# Substitutions in a minibinder against a stress-response A/B barrel protein

The starting design is a 92-residue, three-helix minibinder set against a stress-response A/B barrel domain-containing protein. All structures and binding effects described here are computed predictions, with no laboratory measurement behind them.

Target sequence: MAARGITRVTLFKVPKEGDQKTFLDFYGKMKSKALKDGKPYILSVEAGLPFEDKRAQGYTVSVITKFASKADFDYYDTECAAHAELKEFAKTAHEGVMMVFFENALA

Starting design: SIPRLLRQLRRLQRRIARVERQQARHERRNAGNNSGAVERRARQLRLRLAELEKQGADVALEIIALAERAGGRGGQRLVRRVQKVLNSLAAR

Structure prediction before any mutation:
């Protein structure tokens, strides 16, 4: 049974522009810094600051992270040291977060 | 009830603080040591923290839902207070 890839979409409400840049710096390093059993395991990371638009509903940082499997997603979610460092920073920097994860139903 | 859930949240916050102290101590005792045993303990502590934070976030969300239904100035103040706690627990 071939494992299905997981796409994770994360949005943060980050009021300070300096903190927004810090989020982008963390994510810019995430693919190379995040290791599972000593090896990079994240397939891709894309992050950006949404353009001004009322439909953005106050979210100011957007991230798409892709994993080869549910197991890799679960590791990122709870055990990854690199992600834990970001989580420590994020705890005081954001005022709201939305996260969804899914298999690409169109593939 | 809200009082019962607030007690549960405070207990979870204390347990989270304990794990965070254990993480800090582990890092100090083992600075520069990358042995498998040191790394396994660090990973175990990260997993424990994530588990407690998920439990705390679930409890915080339930308090917020009940406080919003209760309404009034008291309800709104409680929502704001617990939302700050939730933000620290749901840093994804």
């Amino acid at each position: 049974m071939a494992a299905r890839g997981i796409t994770r979409v994360t949005l943060f409400k980050v009021p300070k522009e300096g903190d927004q840049k810090t989020f982008l710096d963390f994510y810019g390093k995430m693919k190379s810094k995040a290791l599972k059993d000593g090896k990079p395991y994240i397939l891709s990371v894309e992050a950006g600051l949404p353009f001004e638009d009322k439909r953005a509903q106050g979210y100011t940082v957007s991230v798409i992270t892709k994993f080869a499997s549910k197991a890799d997603f679960d590791y990122y979610d709870t055990e990854c040291a690199a992600h834990a460092e970001l989580k420590e920073f994020a705890k005081t920097a954001h005022e709201g977060v939305m996260m969804v994860f899914f298999e690409n139903a169109l593939a | 009830s809200i009082p019962r859930l607030l007690r549960q949240l405070r207990r979870l916050q204390r347990r989270i603080a304990r794990v965070e102290r254990q993480q800090a101590r582990h890092e100090r005792r083992n600075a520069g040591n990358n042995s498998g045993a040191v790394e396994r303990r660090a990973r175990q502590l990260r997993l424990r923290l994530a588990e407690l934070e998920k439990q705390g976030a679930d409890v915080a969300l339930e308090i917020i839902a009940l406080a919003e239904r209760a309404g009034g100035r008291g309800g709104q103040r409680l929502v704001r207070r617990v939302q700050k706690v939730l933000n620290s627990l749901a840093a994804r």

The binder's second helix runs along the target's largely acidic D77, T78 and E79, while binder E20 and E53 form salt bridges with target K91. The third helix meets target H94 and E95, and the C-terminal tail lies near target R8, H83 and M99. Each mutant is compared with the parent sequence, meaning the best design up to that point.

## R43Y + A50H + N87K

In helix 2, R43 forms salt bridges with target D37 and E79 and rests against Y75, while A50 touches target T78. In helix 3, N87 contacts target H94 and E95.

The mutant scores far below the parent sequence and cannot be placed reliably on the target. Losing the arginine's charge pairing may contribute, but the three effects cannot be separated.

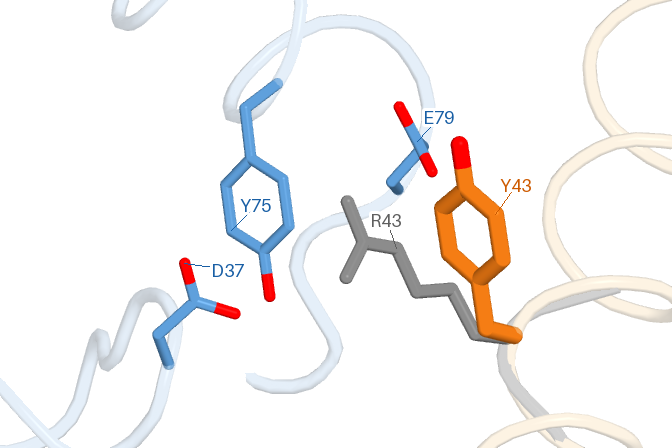
R43Y is overlaid on the parent pose near target D37, Y75 and E79, with the old side chain gray, the new one orange and target residues blue. The close-ups each come from a single predicted structure, whose polar contacts are dashed; the description keeps to bonds found in a majority of the models.

## L49E + K54N + N87E

L49 in helix 2 has no consistent target contact, K54 on the same helix pairs with target D77, and N87 hydrogen-bonds through its backbone to target H94.

The predicted loss is large, and no dependable binding geometry emerges. All three substitutions make the binder more negative, which may suit target D77, E79 and E95 poorly.

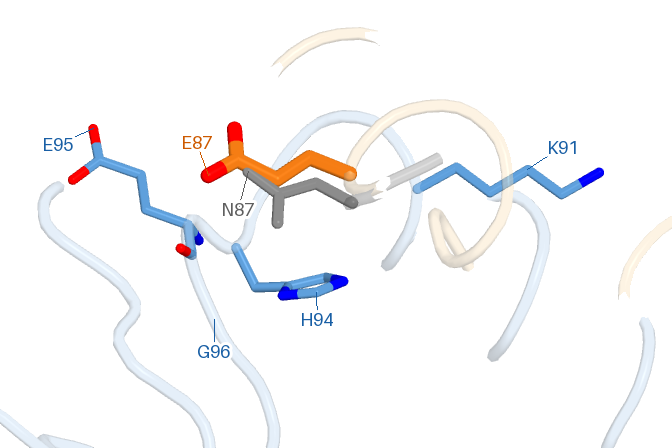
N87E is overlaid on the parent pose beside target K91, H94, E95 and G96.

## R92L

The binder's terminal R92 forms a salt bridge with target D77, makes a backbone hydrogen bond to H83 and touches M99. It also lies close to the target's positively charged R8.

Leucine brings a large predicted gain and enters the parent sequence. Its backbone hydrogen-bonds to target R8, while the arginine's contacts disappear and binder A91 leaves target K87, A90 and K91. Relief of repulsion between the two arginines probably outweighs those losses.

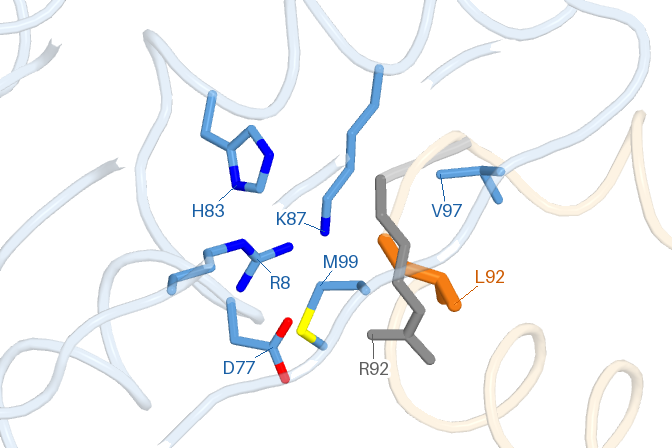
R92L is shown among target R8, D77, H83, K87, V97 and M99.

## K54Y

K54 links helix 2 to target D77 through a salt bridge. With tyrosine there, the mutant scores below the parent sequence, so lysine stays. The ring finds no lasting contact, and removing a positive charge beside an acidic patch is a plausible cost.

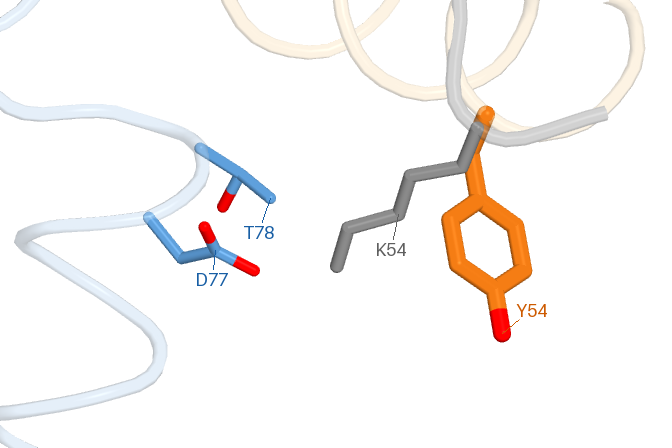
K54Y appears beside target D77 and T78.

## E20M + N87M + A91K

E20 in helix 1 pairs with target K91, N87 hydrogen-bonds to target H94 and E95, and A91 in the tail only grazes target V97.

A large predicted loss follows, with the binder's placement left uncertain. The methionines give up polar side-chain interactions and the lysine adds charge near a basic part of the target, either of which could be responsible.

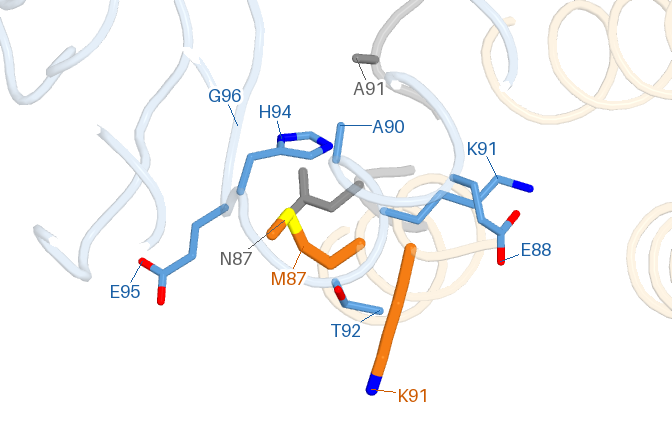
N87M and A91K are overlaid on the parent pose near target A90, K91, H94 and E95.

## L47R

L47 in helix 2 lies against target E79. The arginine mutant scores above the parent sequence and replaces it.

R47 preserves that packing, adds a salt bridge to E79 and makes a backbone-to-backbone hydrogen bond with target T78. Arginine likely fits because its long stem covers the same surface as leucine while its tip complements the acid.

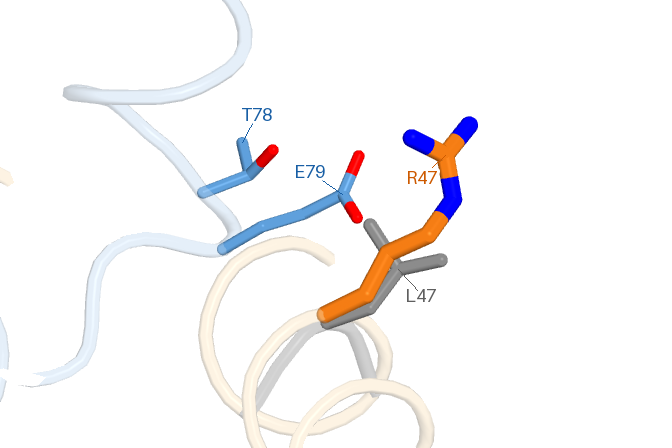
L47R is shown with target T78 and E79.

## R46L + R47K + N87M

R46 in helix 2 hydrogen-bonds to the backbone of target E79 and touches A81 and A84. R47 engages target T78 and E79, and N87 sits on target H94 and E95.

Together the substitutions produce a large predicted loss and no trustworthy pose. Lysine retains a charge, but leucine and methionine cannot make side-chain hydrogen bonds, which may loosen both helices at once.

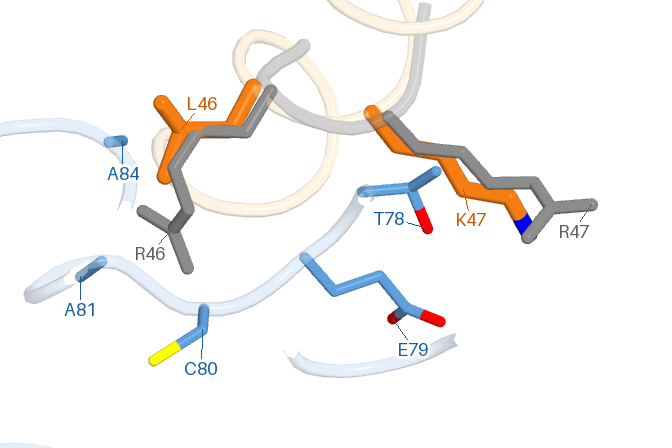
R46L and R47K appear with target T78, E79, C80, A81 and A84.

## A50S + S88Y + L92Q

A50 rests on target T78, and S88 in helix 3 just brushes target K91. In the current parent sequence, L92 contacts target F12, K87 and V97 while its backbone bonds to R8.

The result is a predicted gain, and all three substitutions are carried forward. S50 stays on target T78, and Y88 lies against target K91. Q92 makes backbone hydrogen bonds to target R8 and H83, adds another bond to R8, and touches V97 and M99. Binder A91 returns to target K87, A90 and K91, as binder A90 releases those lysines. Both the aromatic packing and the tail's hydrogen bonds could help, though this mutant isolates neither.

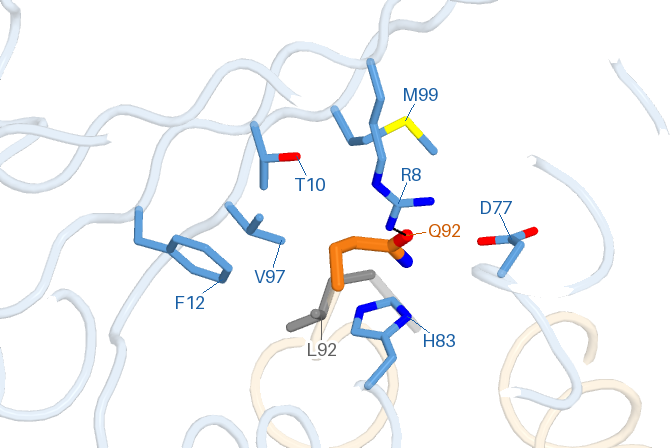
L92Q is shown among target R8, F12, H83, V97 and M99.

## R43K + R47G + K54Y

R43 and R47 both form salt bridges with target E79, as K54 does with target D77.

This combination scores far below the parent sequence. K43 maintains its bridge, but G47 scarcely reaches target T78 and Y54 has no stable partner. Removing two positive charges probably weakens the match to the acidic patch, and glycine may also destabilize the helix.

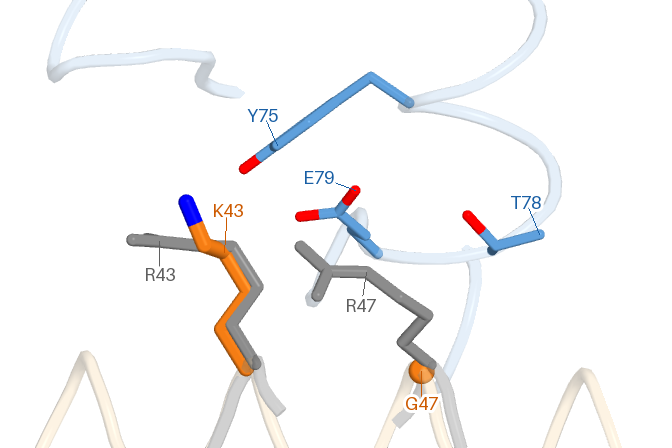
R43K and R47G appear near target Y75, T78 and E79.

## K54R + Q83H + A91E

K54 pairs with target D77, Q83 in helix 3 lightly touches target E95, and A91 nestles against target K87, A90 and K91.

The mutant suffers a large predicted loss. R54 keeps the salt bridge, but the new histidine makes no regular contact, E91 retains only target K87, and binder Q92 slips off target V97. Glutamate may be too large or too polar for the alanine's niche, despite the nearby lysines.

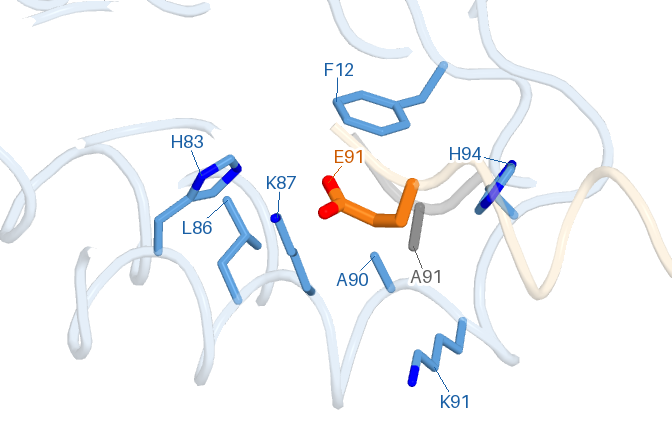
A91E is shown with target F12, H83, K87, A90, K91 and H94.

## K54R

Here the lysine paired with target D77 is replaced on its own. The mutant scores about level with the parent sequence, which is retained.

R54 has no persistent contact in this model, while binder S50 gains a hydrogen bond to the backbone of target T78. Positive charge at position 54 may therefore matter more than a fixed salt bridge. The result also points toward Q83H or A91E as the source of the preceding loss.

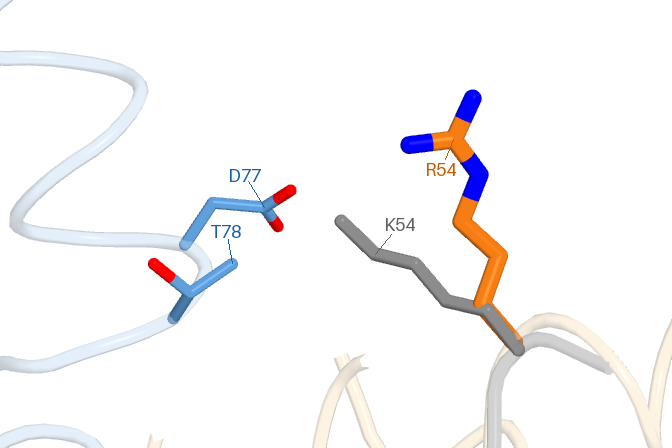
K54R appears beside target D77 and T78.

## Q92A

Q92 hydrogen-bonds to target R8 and H83 and lies against V97 and M99. Trimming it to alanine leaves the prediction essentially unchanged, and glutamine stays.

A92 keeps both backbone hydrogen bonds and touches target F12. The glutamine side chain thus seems dispensable, with the backbone doing much of the work.

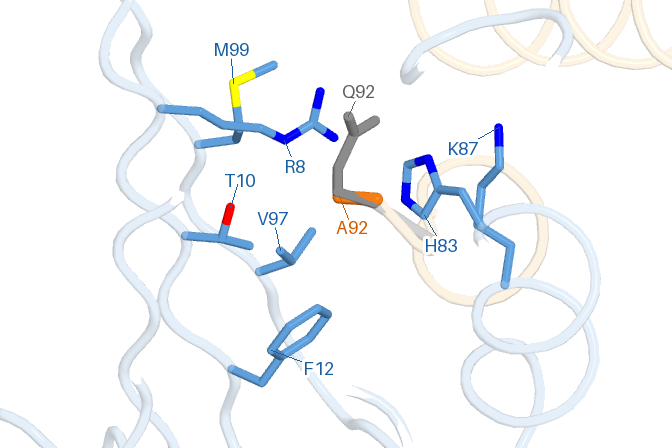
Q92A is shown among target R8, F12, H83, V97 and M99.

## R46Y + K54H + A90I

R46 bonds to the backbone of target E79 and contacts A81 and A84, while K54 pairs with target D77. Binder A90, in the tail, only skims target H94 and V97.

The mutant falls far below the parent sequence. Y46 lies against target T78, E79 and A84 and hydrogen-bonds to K87, and I90 meets target V97. However, H54 is disengaged and binder R43 loses its bridge to target E79. The new contacts apparently cannot make up for the lost charge pairing.

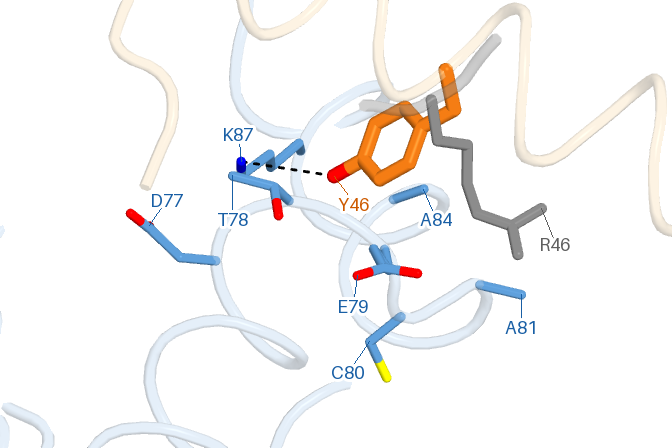
R46Y appears with target T78, E79, A81, A84 and K87.

## K54E + N87Q + Q92I

K54 is paired with target D77, N87 bonds to target H94 and the backbone of E95, and Q92 bonds to target R8 and H83.

The outcome is a large predicted loss. E54 has no steady partner, and Q87 stays in place but lacks the bond to target E95. I92 keeps its backbone bond to target R8 and touches F12 and H94, but loses H83, while binder A91 leaves target K87. Repulsion between E54 and target D77 is a likely contributor, alongside the missing hydrogen bonds.

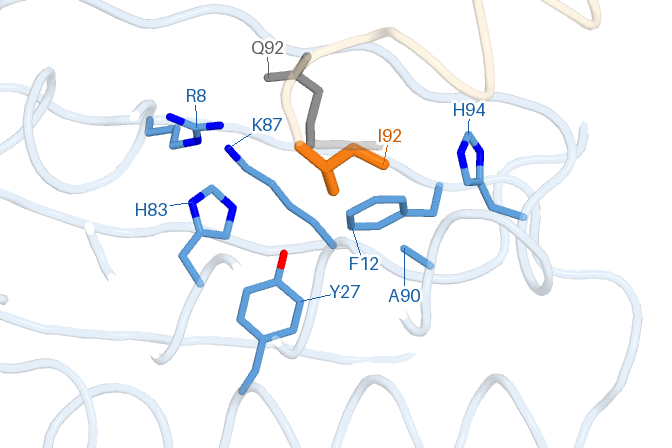
Q92I is shown among target R8, F12, H83, K87 and H94.

## A65R

A65 lies in helix 2, away from the interface. Arginine yields neither a clear predicted gain nor a loss, and is not adopted. It makes no consistent target contact either, suggesting that extra positive charge needs a nearby partner to be useful.

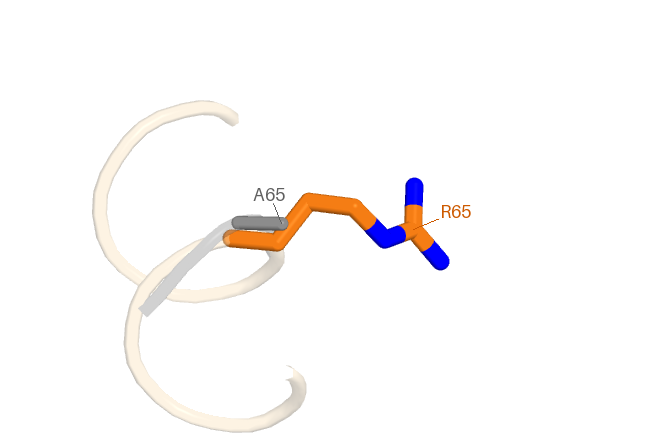
A65R is shown with no target residue near enough to draw.

## Y88D

Y88 in helix 3 leans on target K91. With aspartate in its place, the mutant scores far below the parent sequence.

D88 hardly reaches that lysine, despite carrying the opposite charge. The site appears to favor a broad ring against the lysine's hydrocarbon stem, although the loss could also reflect a penalty for introducing an acid.

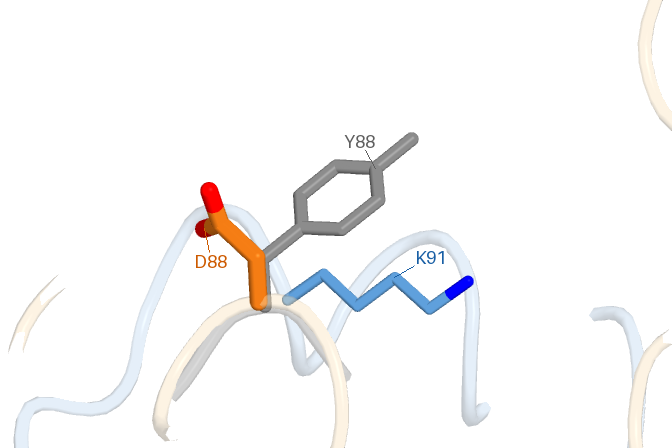
Y88D appears beside target K91.

## L47R + A50S + S88Y + R92Q

The best design overall carries these four substitutions. It scores far above the starting design, and its interface is predicted with confidence.

Final design: SIPRLLRQLRRLQRRIARVERQQARHERRNAGNNSGAVERRARQLRRRLSELEKQGADVALEIIALAERAGGRGGQRLVRRVQKVLNYLAAQ

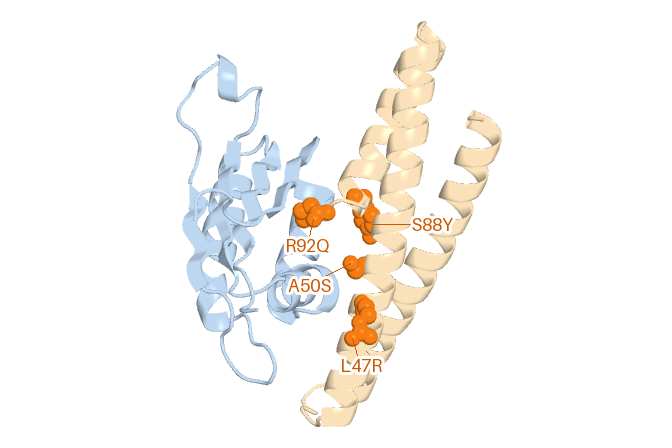
The whole complex shows the target in pale blue and the binder in pale orange, with side chains that differ from the start as orange spheres.

## What this target wants from a binder

The predictions favor a positively charged face on helix 2, with arginines at 43, 46 and 47 around target E79 and lysine or arginine at 54 near target D77. A small residue at 50 fits against target T78. Tyrosine at 54 is unfavorable even alone.

Around target K91, the favored arrangement has tyrosine at 88, alanine at 91 and glutamates at 20 and 53, although only the tyrosine is tested by itself. Asparagine at 87 is worth preserving for its hydrogen bonds to target H94 and E95. Every mutant that replaces it scores far lower, but each also carries other substitutions.

At position 92, the predictions favor an uncharged residue, such as glutamine or alanine, whose backbone can bond to target R8 and H83. They argue against arginine at that position, aspartate at 88, and trading the interface's salt bridges and hydrogen bonds for hydrophobic bulk.